The target is a DUF3024 domain-containing protein from Pseudomonadota: MAFSVLELKRWERDLDAFLARRRPPPSIRNELDVGYRIDKQSIEIVEIRPDWHDPGTMHERPFARITYVRSGSYWKLYWMRASLKWHSYEPQATTRHLSEALDAIDRDDYCCFFG

The starting design is a 76-residue minibinder with three helices: MLEEIRRRAEAAERALIEAIRERAGAEALQQIYWRAQYHLRLLQYEVGDPEDDPEVQEVVRLIRRIQAVIKRLLGD

On the target, the site takes in a nonpolar patch (P24, P25, I28, L32), charged strand residues (E47, R49, R61), the loop tryptophan W52, the stretch from R81 to L84, and the end of the chain, from D108 to G115. The binder meets it mainly with helix 2, supported by helix 1 and the end of helix 3.

Every structure and effect here is predicted, with no binding measurements involved. Each variant is compared with the parent, the best design up to that point.

## R35E

In helix 2, binder R35 forms a salt bridge with target E47, hydrogen-bonds to the backbone of target F113 and lies against F114. Glutamate here is expected to hurt badly. The variant cannot be placed reliably on the target, plausibly because an acid would repel E47 and could not donate the hydrogen bond.

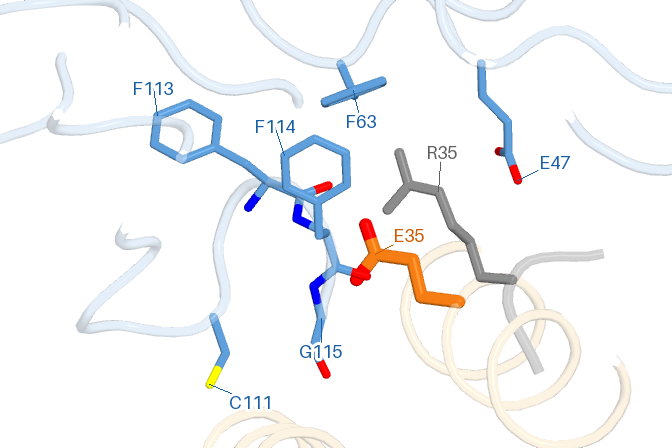
R35E near target E47, F113 and F114, with the old side chain gray, the new one orange and target residues blue. Dashes in these pictures mark polar contacts in a single prediction; the text counts only contacts that most of the models share.

## Q30E, Q31G and R35E

The same charge reversal comes with edits to binder Q30, which rests on target W52, and binder Q31, which hydrogen-bonds to target R61. Predicted affinity falls. No convincing binding mode emerges, and since R35E alone could account for that, we learn little about its companions.

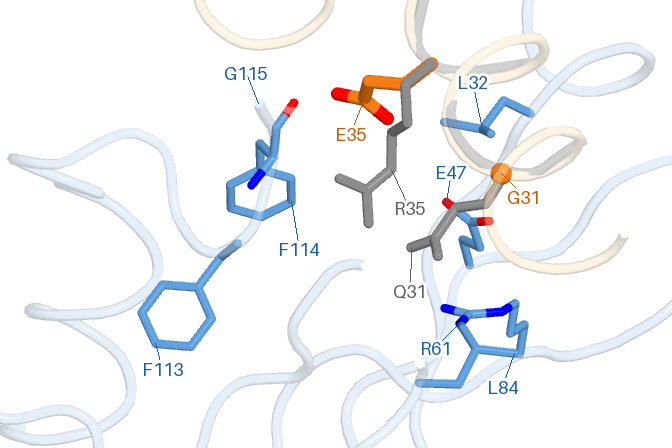
R35E and Q31G, overlaid on the parent's pose, near target E47, R61 and F114.

## R8G and A24Q

Binder R8 pairs with target D108 and touches C111, though it also lies near the positive target R22. Binder A24, in a loop, grazes target A82. Together the edits are predicted to be deleterious. The binder's position becomes uncertain; glycine may cost both the salt bridge and some helix stability, but A24Q could also contribute.

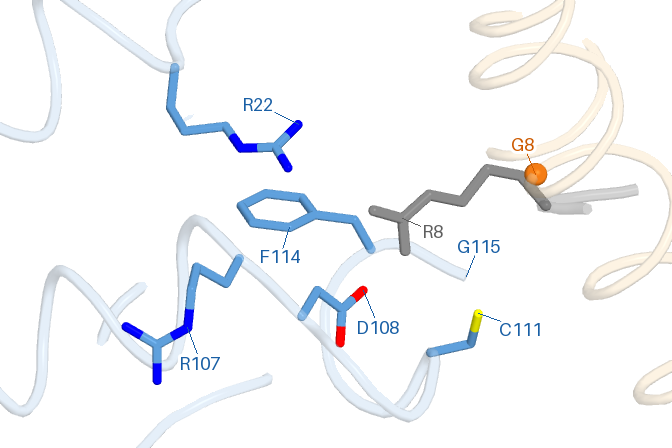
R8G beside target R22, D108 and C111.

## Q30L

Binder Q30, against target W52, now changes alone. The modelled interaction gets weaker. Leucine looks a reasonable partner for tryptophan, and with no dependable model of the complex, the loss goes unexplained.

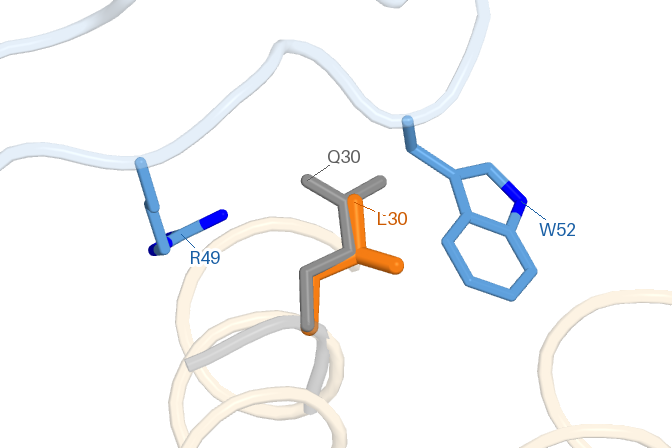
Q30L with target R49 and W52.

## E46Y

Binder E46, on helix 2, has no consistent contact with the target. With tyrosine there, predicted affinity rises sharply, and this variant becomes the parent. The ring settles on target P25, and this favorable aromatic–proline pairing probably anchors that end of the helix. Contacts shift elsewhere too: binder R8 leaves target D108 and C111, while binder R8, A11 and R35 all engage target G115.

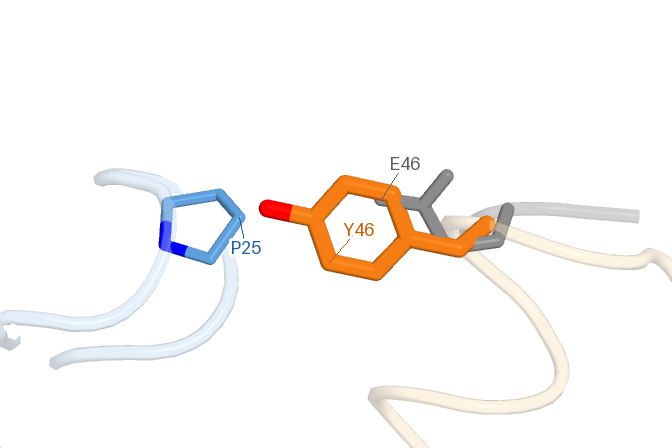
E46Y next to target P25.

## R8F and R41K

Binder R8 now sits against target G115, and binder R41 lies on target I28 while forming a salt bridge with E31. Predicted binding is reduced by this pair. F8 still touches G115, and K41 keeps both neighbors but loses the salt bridge. That loss is a likely cause, although neither edit is tested alone.

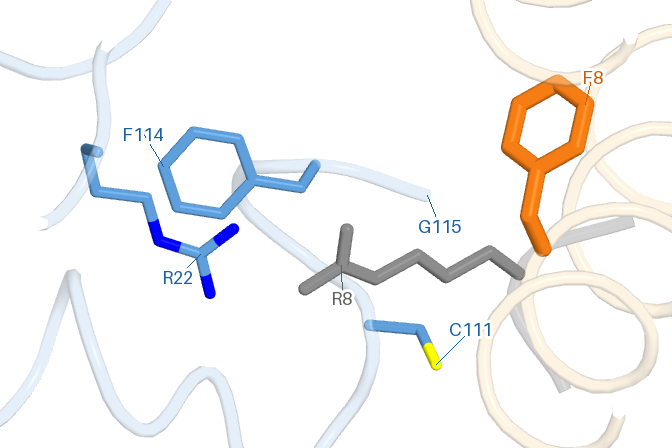
R8F among target R22, F114 and G115.

## K71F

In the parent, K71 of helix 3 touches target W52. The edit is predicted to be neutral, so lysine stays. Phenylalanine makes no lasting target contact, which suggests the original one contributes little.

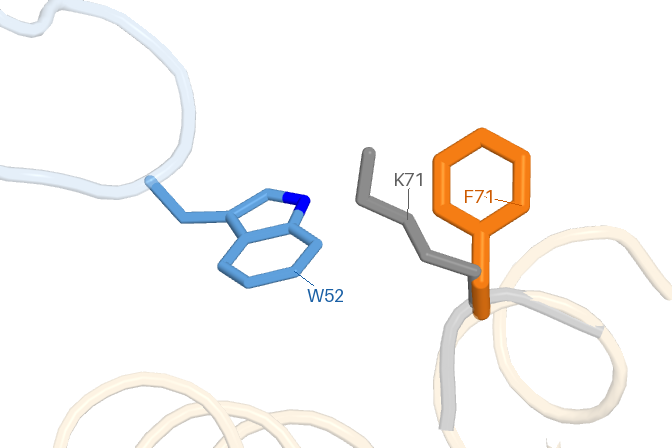
K71F and target W52.

## R35K

Binder R35 pairs with target E47 and now hydrogen-bonds to the target backbone at both F113 and G115. Although lysine preserves the charge, the modelled interaction gets much weaker. K35 retains the salt bridge and the F113 bond, but misses G115 and sits close to the positive target R61. Charge alone seems insufficient: arginine's branched guanidinium probably matters for reaching the end of the target chain.

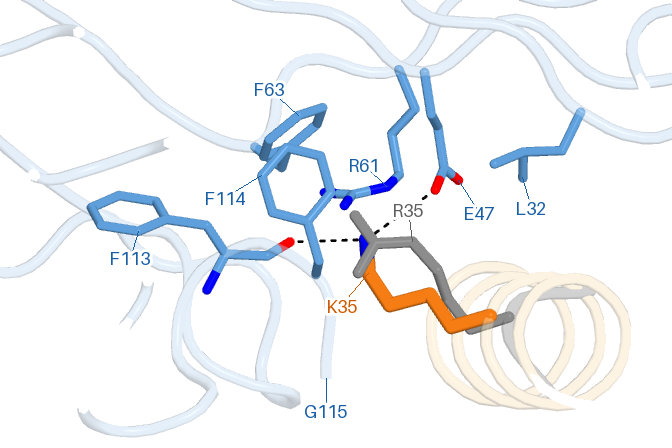
R35K surrounded by target E47, R61, F113 and G115.

## R7D and E18Y

On helix 1, binder R7 touches target C111, while binder E18 forms a salt bridge with target R81 and lies against A82. These edits are expected to hurt considerably. D7 has no stable partner, and Y18 only brushes R81. Losing the charge pair is a plausible reason, though the lost C111 contact may share the blame.

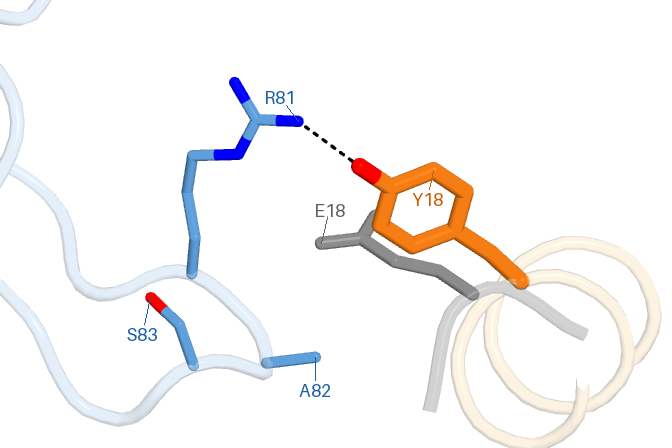
E18Y near target R81, A82 and S83.

## A11L, E18K and Y33W

Binder A11 fits against target C111 and G115, binder E18 pairs with target R81, and binder Y33 rests on target W52. Predicted affinity falls steeply. W33 stays on W52 and L11 on C111, but K18 confronts R81 with a like charge, and binder positions 8, 11 and 35 all lose G115. Repulsion, crowding by leucine, or both could be responsible.

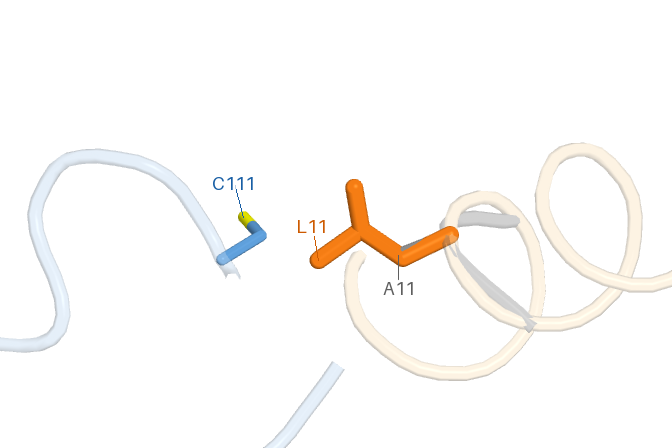
A11L beside target C111, with the parent overlaid on the variant's pose.

## R8S

Binder R8 contacts target G115, its charge still near target R22. Predicted binding is essentially unchanged with serine, and the parent is retained. S8 only skims target C111 and G115, so arginine appears dispensable in this parent; perhaps reduced repulsion offsets reduced packing.

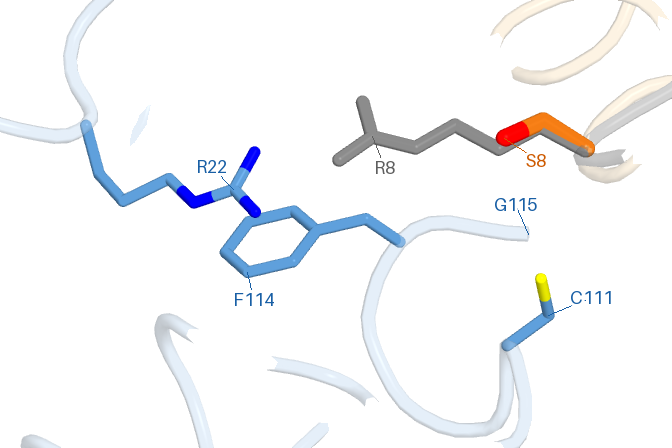
R8S with target R22, C111 and G115.

## Q30R, W34N and D76Q

All three binder residues meet target W52: Q30 leans on it, D76 hydrogen-bonds to it, and W34 covers it along with target R49 and P50. The combination is predicted to be beneficial and is carried forward. R30 stays on W52, N34 keeps R49 and W52, and Q76 hardly reaches W52. Binder Q31 gains contact with target R61, while binder K71 leaves W52. A smaller residue at 34 may let helix 2 seat better, but no single edit can take the credit.

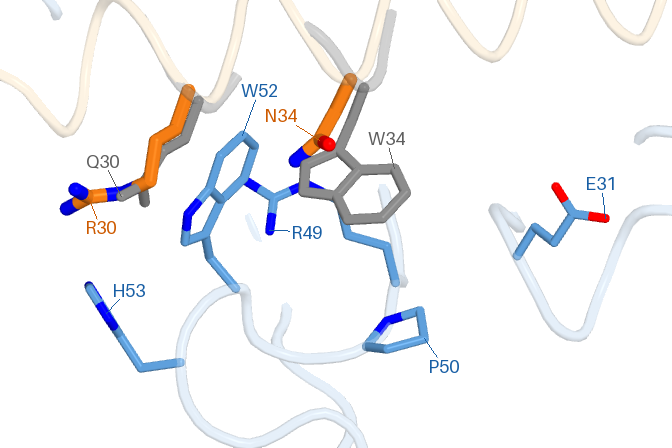
W34N and Q30R near target R49, P50 and W52.

## R8N and Y38S

In the new parent, R8 lies against target F114 and G115, and binder Y38 covers target P24, I28 and L32. Predicted binding is improved, and both edits join the parent. N8 adds a hydrogen bond to the G115 backbone, while S38 keeps L32 and hydrogen-bonds to target E47 and R49. Binder E4 now pairs with target R22, and binder Q37 reaches R49. Binder R35 gives up its bonds to target E47 and F113 but holds G115. The new polar contacts probably outweigh those lost, though the two edits' shares cannot be separated.

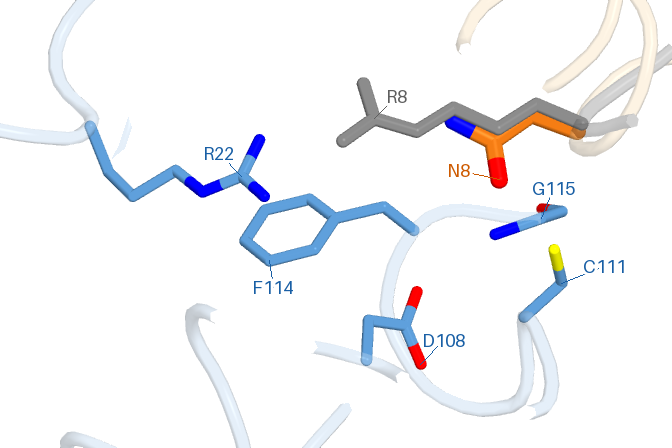
R8N among target R22, F114 and G115.

## H39V

Binder H39 also sits against target G115. Valine is predicted to be strongly deleterious. No trustworthy arrangement of the complex results; a short, branched side chain may fail to reach G115, and it is also a modest helix former.

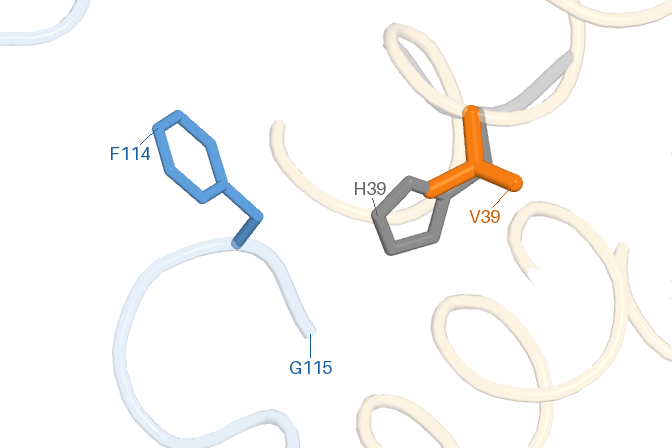
H39V, overlaid on the parent's pose, by target F114 and G115.

## Y33K and Q76L

Binder Y33 rests on target W52, which the binder's terminal Q76 only grazes. The modelled interaction gets far weaker. The binder has no well-defined placement, so the cause is uncertain, but losing the aromatic contact seems likelier than altering a marginal one.

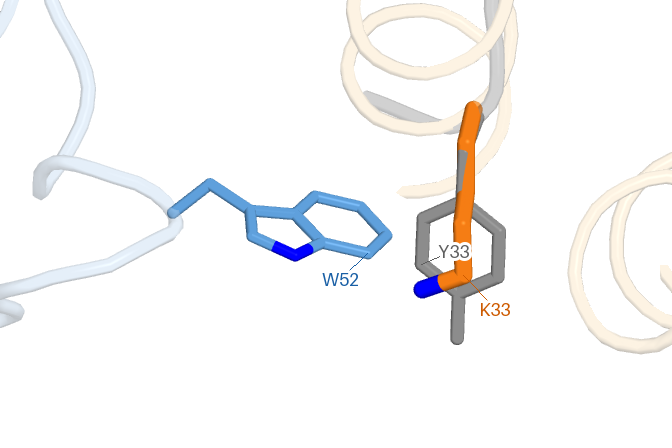
Y33K, overlaid on the parent's pose, beside target W52.

## L42V and L74Y

Binder L42 meets target L32, and binder L74 meets target W52. Replacing both leucines is expected to hurt a great deal. V42 scarcely reaches L32, Y74 finds no steady partner, and binder Y33 and N34 lose W52 as well. Valine may be too short, tyrosine too bulky, or both.

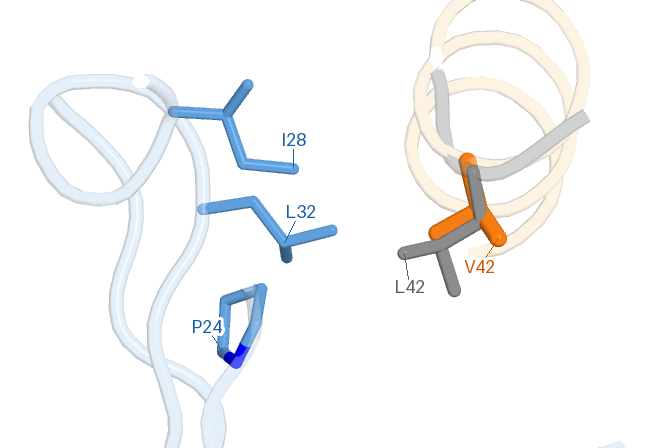
L42V near target P24, I28 and L32.

## The final design

The best design is the R8N and Y38S variant, which also carries E46Y, Q30R, W34N and D76Q. Its predicted binding is greatly improved over the start, and its interface is modelled with confidence.

Its sequence is: MLEEIRRNAEAAERALIEAIRERAGAEALRQIYNRAQSHLRLLQYYVGDPEDDPEVQEVVRLIRRIQAVIKRLLGQ

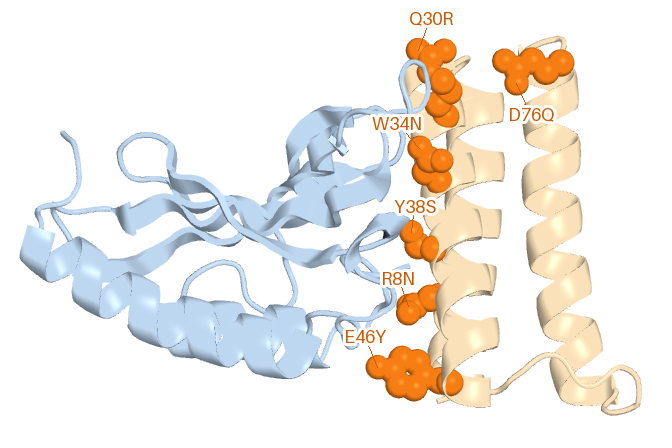
The final complex, with the target pale blue, the binder pale orange and side chains that differ from the start as orange spheres.

## What this target wants

The predictions favor a helix running from the target's nonpolar patch to W52 while holding the terminal G115. Single edits give the clearest evidence: the binder does best with tyrosine at 46 against target P25, arginine at 35 bonding to the G115 backbone, and histidine at 39 alongside it.

Grouped edits suggest, less firmly, keeping binder E18 opposite target R81, binder R41 opposite target E31, and binder L42 on target L32. Around target W52, the favored binder set is an aromatic at 33, leucine at 74, arginine at 30 and asparagine at 34. Small hydrogen-bonding residues suit binder positions 8 and 38, while the contact from 71 looks dispensable.

The predictions argue against glutamate or lysine at binder position 35, valine at 39 and leucine at 30. More tentatively, they disfavor removing the acid at 18, enlarging 11 or 74, and shortening 42.